Student: The target is a DsrH/TusB family sulfur metabolism protein: MTTTNSLHILFTSDQWNNVKQLLSSGDKVVFTQDAVYRLPTIKPIDNISFFARELDCSARHIRENEHFEMINDLQWVEFCESANNILSW

The starting nanobody, numbered sequentially, is: QVQLVESGGGLVQAGGSLRLSCGASGTFYEIILIGWYRQASGKQRELVASISDTGVILYADSVKGRFTISRDNAKNTVYLQMNSLKPEDTAVYYCKALVLIGGTAQFYWGQGTQVTVSS

Here is the predicted structure of the unmutated complex.
Amino acid sequence: MTTTNSLHILFTSDQWNNVKQLLSSGDKVVFTQDAVYRLPTIKPIDNISFFARELDCSARHIRENEHFEMINDLQWVEFCESANNILSW
Amino acid sequence: QVQLVESGGGLVQAGGSLRLSCGASGTFYEIILIGWYRQASGKQRELVASISDTGVILYADSVKGRFTISRDNAKNTVYLQMNSLKPEDTAVYYCKALVLIGGTAQFYWGQGTQVTVSS
């Protein structure tokens, strides 16, 4: 039995509703660039991890909340390079 | 459309050096993340080295100290300098990039270049 988790990378704020329909348990979602504007209204989803690039949040004045974790550039590279399957939005 | 084209592969004796290049071409793009993977016969593809849009570099443990990745932003080219080559470095080396075009990003792979290290 093989389980594959996906990394979803969002670049714009208007794709979130589409991404939600494709999420599977264990998936990670990283909000980047203008997608970080979605974060103040994001709600938790069971077994889905939410992240945002710190650089993009800082540039757009997006504050942390309990529903996502900011990641630095090293973590960003590690996420992209360690993912078995990557989808971009 | 974006194309990634690898070059610089070949046959080299153990202890030797090769320099791989990956050129990105296309209409317009920003390279967010670019790097090198390799796949030896019968094995899974593995990360060798990558470099981000902010200059952060990641190396596989097996190549640290021997390989150096660098990037020429003016030419949209990434290089992999491979020194002190070993037979276990024999593989097809692939360039992989995350490229942003018009607000949408996609991953691209090159077609690969063979590196063979003879003992």

Every structure and binding outcome here is a computed prediction, not a measurement.

Does the first design, with replacements I32L and V56A, sacrifice binding strength?

Tutor: No, predicted strength improves, so this becomes the template. In CDR1, L32 keeps isoleucine's contact with target F11 but loses W76. In CDR2, the smaller A56 keeps target D73 and releases L74. Binder L33 trades target C80 for E81, and binder L58 reaches E78. The surfaces may settle together better, though neither replacement can be credited alone.

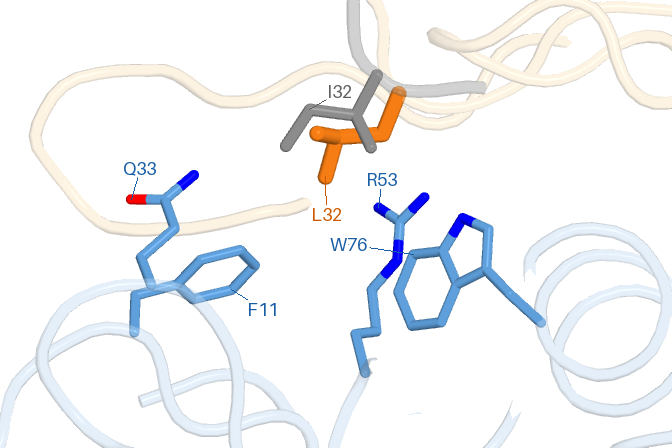
I32L beside target F11, Q33, R53 and W76, with the old side chain gray, the new one orange and target residues blue. Only one of the repeated predictions is pictured each time, with dashes for its possible hydrogen bonds; the description keeps to bonds found in a majority of the models.

Student: Would L33F with L100N be a gain or a loss for binding?

Tutor: A predicted loss. F33 trades target V77 for C80, keeping E81, while binder S50 loses its hydrogen bond to E81. In CDR3, leucine rested against target F11, which the polar N100 only grazes. Ring crowding or poorer nonpolar contact could be responsible.

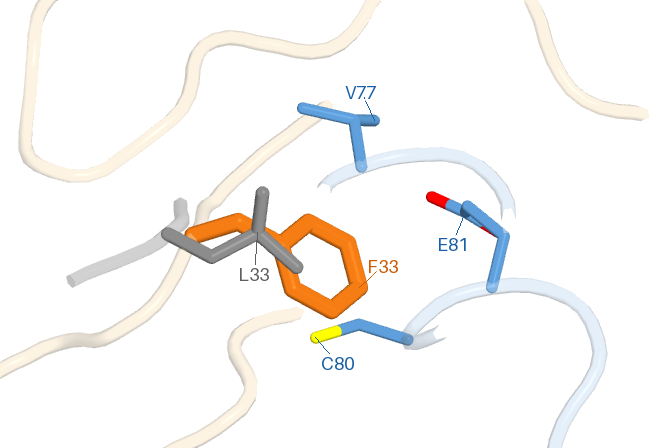
L33F with target V77, C80 and E81.

Student: Will the target be bound less tightly after A56M and G103L?

Tutor: Yes, less tightly, by prediction. A56 sat against target D73, and G103 in CDR3 skimmed target F11 and W89. The variant has no reliable docking arrangement, so the cause is unclear.

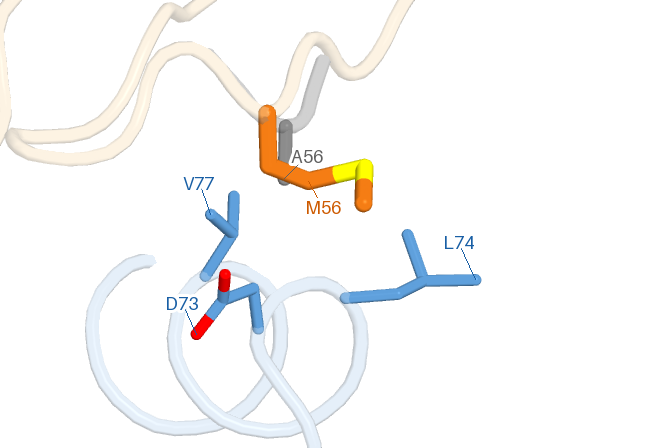
A56M with target D73, L74 and V77.

Student: What happens to binding if we go with T54A and L100Q?

Tutor: It improves greatly in the prediction, and the template takes both. A54 loses threonine's hydrogen bond to target D73 but still touches it. Q100 lies against target F11, as leucine did, and adds a hydrogen bond to target Q33. Glutamine seems long enough to cover the ring and reach a polar partner, though A54 may also contribute.

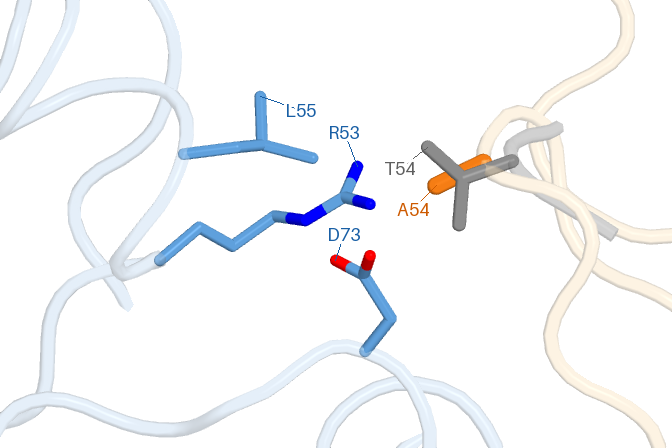
T54A with target R53, L55 and D73.

Student: Do S52W and Q100Y sacrifice strength?

Tutor: Yes, a great deal of predicted strength, and no dependable pose emerges. S52 in CDR2 only brushed target W76 and V77, so tryptophan may lack room. Tyrosine also removes the amide that bonded to target Q33.

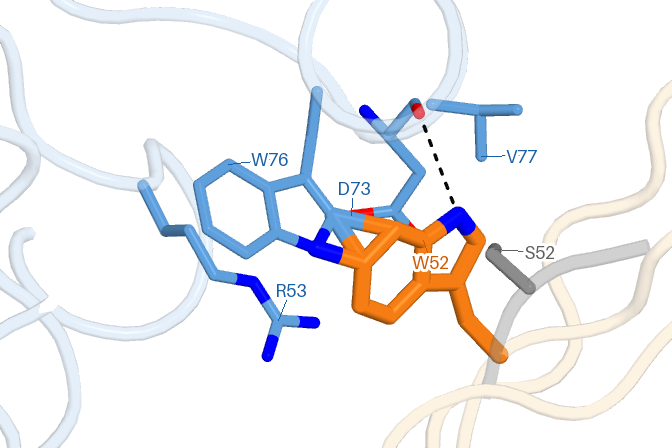
S52W with target R53, D73, W76 and V77.

Student: Would S52D with F107I be a gain or a loss?

Tutor: A large predicted loss, again without a trustworthy pose. Aspartate might be unwelcome near acidic target D73, and F107 in CDR3 had rested on target I86. I can't separate the effects.

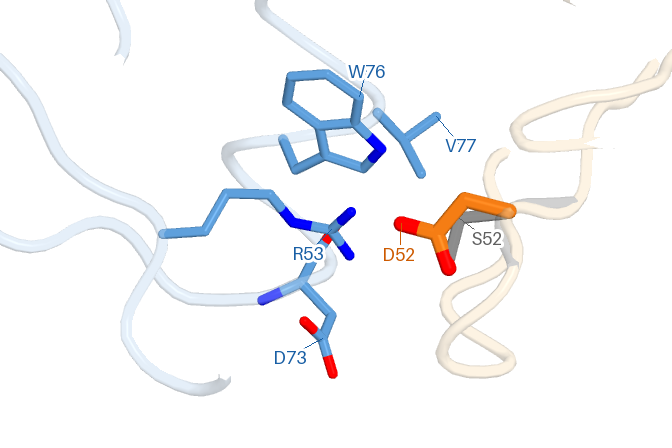
S52D laid onto the earlier design's pose, with target R53, D73, W76 and V77.

Student: Will the target be held less tightly after I57Y and L98H?

Tutor: Yes, much less tightly in the model. Position 57 in CDR2 grazes target L74 either way. In CDR3, L98 lightly touched target I9 and C80, and H98 lightly touches I9 and I86. Polar histidine may suit that greasy patch poorly. Binder K96 also loses its salt bridge to target E81, and binder L32 loses a regained contact with W76.

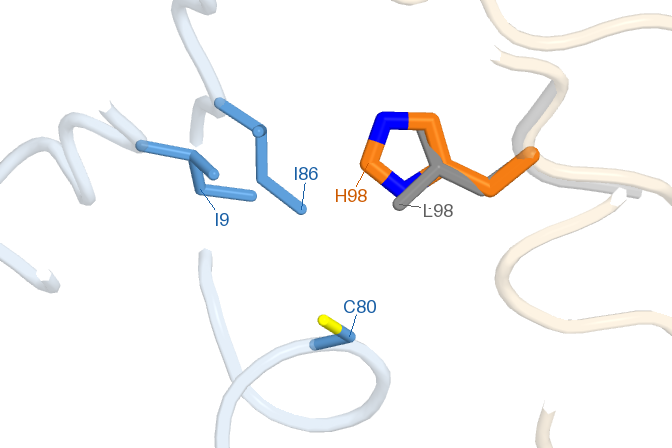
L98H with target I9, C80 and I86.

Student: What happens with Q100W alone?

Tutor: Predicted binding gets much weaker. Tryptophan still meets target F11, but the hydrogen bond to target Q33 disappears. Binder T104 gains a hydrogen bond to target S88, while framework L47 leaves target E81. This suggests that a big ring cannot substitute for glutamine's slim shape and polar tip.

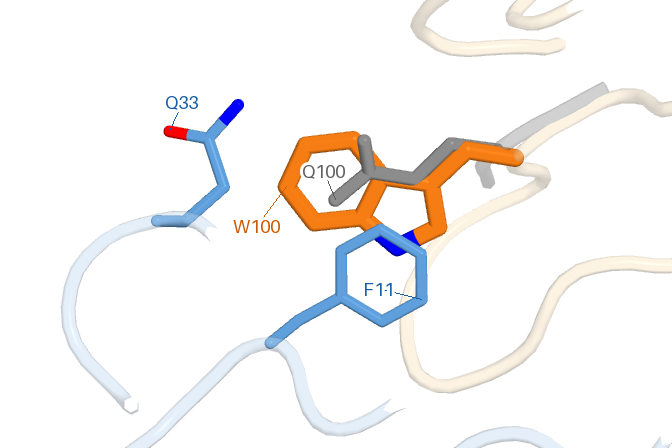
Q100W with target F11 and Q33.

Student: Do A54K and L58H sacrifice strength?

Tutor: Yes, predicted strength drops. K54 adds target L55 to alanine's contact with D73, but forms no salt bridge. H58 leaves target V77 and hydrogen-bonds to E81, which binder Y37 and L33 lose. Although binder L32 gains a backbone hydrogen bond to target W76, histidine may be displacing better partners of E81.

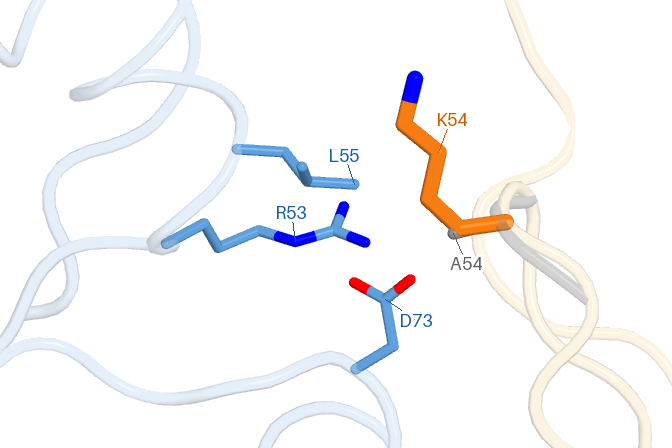
A54K with target R53, L55 and D73.

Student: Would S52Y with F107Y be a gain or a loss?

Tutor: A large predicted loss, with no convincing pose. Tyrosine adds bulk where serine skimmed target W76 and V77, and a hydroxyl where phenylalanine met target I86. Every replacement of S52 has left the pose uncertain, hinting at a tight space, though each had a companion.

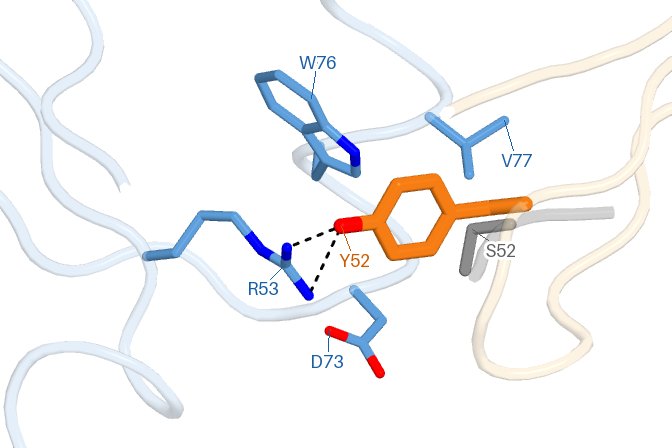
S52Y with target R53, D73, W76 and V77.

Student: Will the target be bound less tightly after L33V and G103W?

Tutor: No, more tightly by prediction, and both join the template. V33 keeps target E81 and exchanges V77 for W76 and C80. Where glycine made only glancing contact, W103 lies against target F11 and T12, and its backbone hydrogen-bonds to Q15. Binder L98 also settles onto target C80 and I86. Compact valine may let the helix come closer while tryptophan covers more surface.

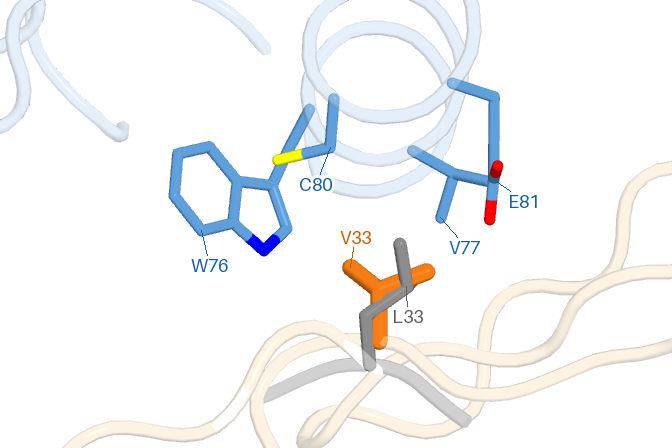
L33V with target W76, V77, C80 and E81.

Student: What happens if we go with S50E and K96I?

Tutor: Modelled binding gets much weaker. S50 in CDR2 hydrogen-bonded to target E81, and K96 formed a salt bridge with it. Now the binder docks differently, with E50 pairing with target R53 and I96 finding no steady partner. Adding negative charge and removing positive charge near E81 probably undermines the original arrangement.

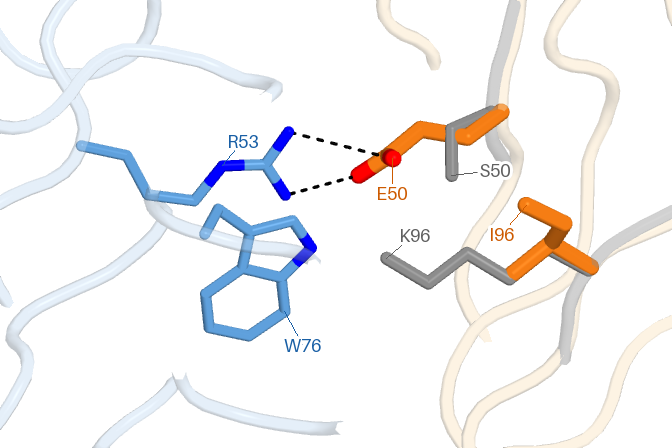
S50E and K96I with target R53 and W76, the old binder laid onto the new pose.

Student: Do G55H and L58E sacrifice strength?

Tutor: Yes, heavily, according to the prediction. Position 55 in CDR2 has no lasting target contact either way. L58 lay across target L74, V77 and E78, whereas E58 puts negative charge near E78 and E81. Repulsion is the likely problem, and binder V33 and S50 also stop nestling against E81.

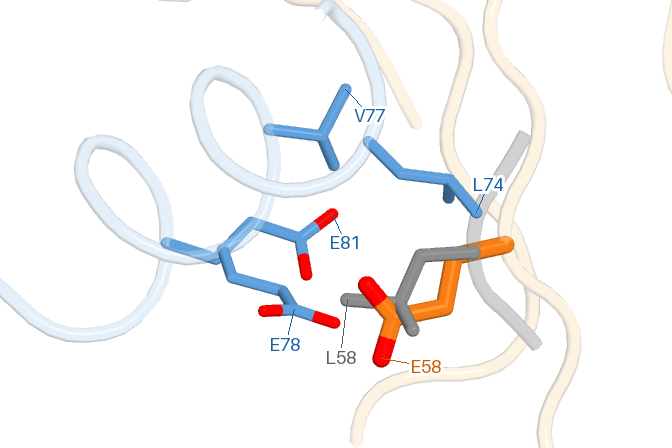
L58E with target L74, V77, E78 and E81.

Student: Would V33G alone be a gain or a loss?

Tutor: A large predicted loss. Valine fitted against target W76, C80 and E81; glycine holds nothing steadily, and the pose shifts. Shrinking apparently has a limit, and this spot needs a side chain to fill it.

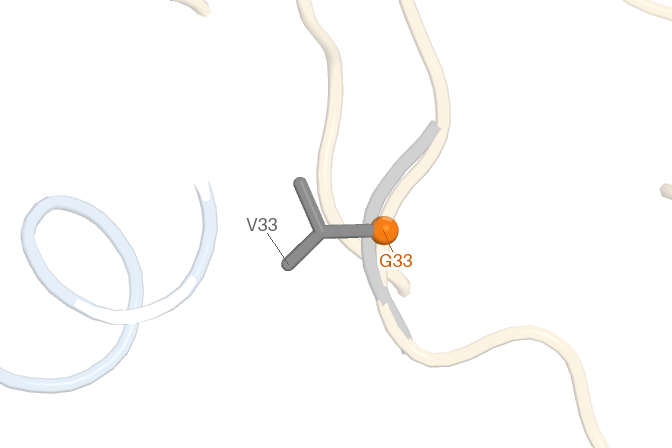
V33G, with the old binder laid onto the new pose and no target residue near enough to draw.

Student: Will the target be held less tightly after D53L and L58F?

Tutor: Yes, far less tightly in the prediction, with no reliable pose. Leucine cannot make the salt bridge that binder D53 had with target R53, and phenylalanine may be too broad for L58's place along target L74, V77 and E78. Either could matter.

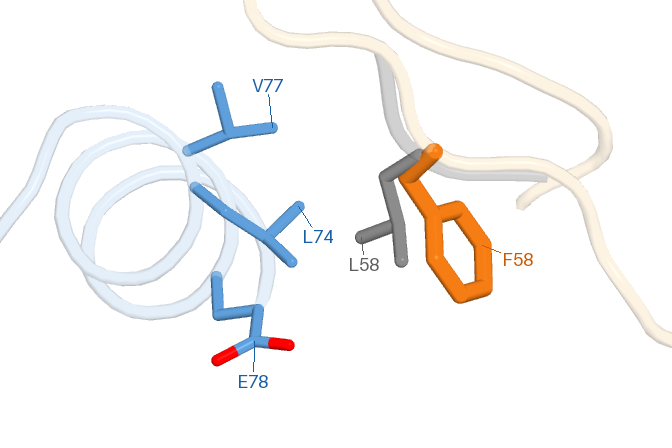
L58F laid onto the earlier design's pose, with target L74, V77 and E78.

Student: What happens with S50N and L58I?

Tutor: Predicted binding gets weaker. N50 touches target V77 and loses serine's hydrogen bond to E81. I58 keeps target V77 and E78, while L74 passes to binder A56. Binder V33 and Y37 also lose E81, so even these modest changes seem to disturb the group around that glutamate.

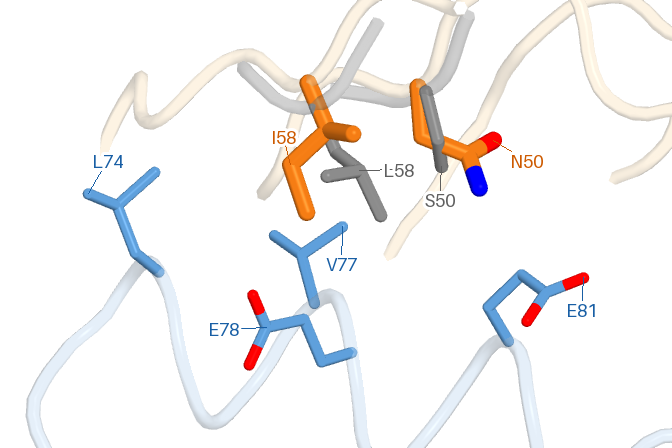
L58I and S50N with target L74, V77, E78 and E81.

Student: Does F107V alone sacrifice strength?

Tutor: No, predicted strength improves, and V107 enters the template. Phenylalanine pressed against target I86, which valine only brushes. The contacts don't explain the gain, but the ring appears dispensable.

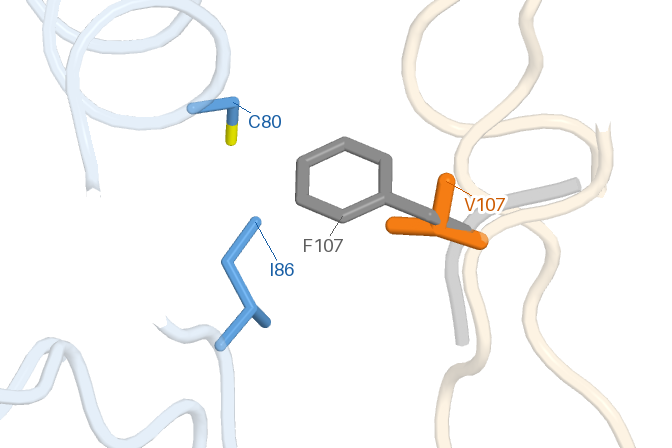
F107V with target C80 and I86.

Student: Would Q100L with T104G be a gain or a loss?

Tutor: A predicted loss. L100 keeps target F11 but cannot hydrogen-bond to target Q33. T104 rested on target W89, whereas G104 only skims S88. Binder W103 also slips off target F11 and T12, and L32 off W76, perhaps because CDR3 is less well supported.

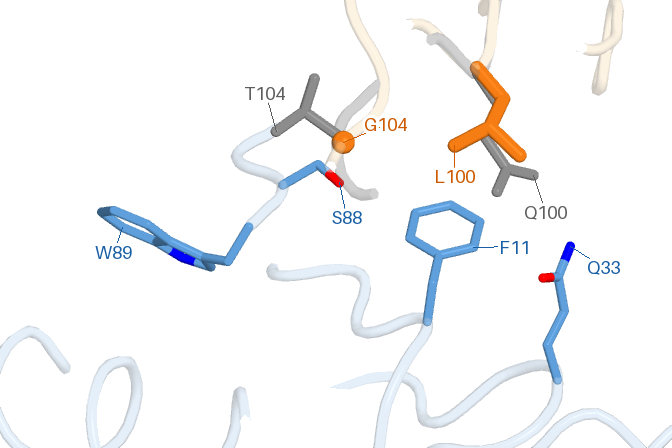
Q100L and T104G with target F11, Q33, S88 and W89.

Student: Which design is best overall?

Tutor: The template carrying I32L, L33V, T54A, V56A, L100Q, G103W and F107V. It is predicted to bind far better than the start, with a confidently modelled interface.

Its sequence is: QVQLVESGGGLVQAGGSLRLSCGASGTFYEILVIGWYRQASGKQRELVASISDAGAILYADSVKGRFTISRDNAKNTVYLQMNSLKPEDTAVYYCKALVQIGWTAQVYWGQGTQVTVSS

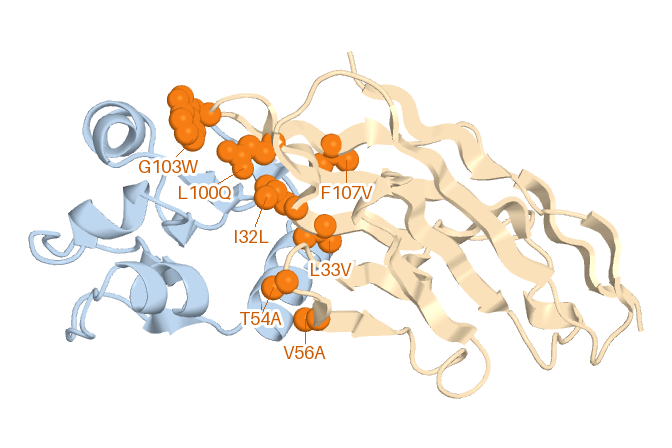
The whole final complex, target pale blue and binder pale orange, with side chains that differ from the start as orange spheres.

Student: So what does this target want from a binder?

Tutor: The predictions favor nonpolar cover for target F11 and the helical face around W76, V77 and C80, with well-placed polar partners alongside. On the binder, that means leucines at 32, 58 and 98, a compact valine at 33, and tryptophan at 103 against target F11 and T12. Glutamine at 100 touches F11 and bonds to target Q33, while binder T104 and the backbone of A105 engage target W89 and S88.

Target E81 favors hydrogen bonds from binder Y37 and S50 and a positive charge from K96. Target R53 pairs with binder D53. Near target D73, the preferred side chains are small: binder S52, which hydrogen-bonds to it in the final model, A54 and A56. At binder 107, valine is preferred to phenylalanine.

The predictions argue against acidic side chains near target E78 and E81, bulk or charge at binder 52, large rings at 100, glycine at 33, and anything that pulls E81 from its partners. The lessons from Q100W, V33G and F107V are firmest, because those replacements appear alone; the rest are inferred from pairs and contacts.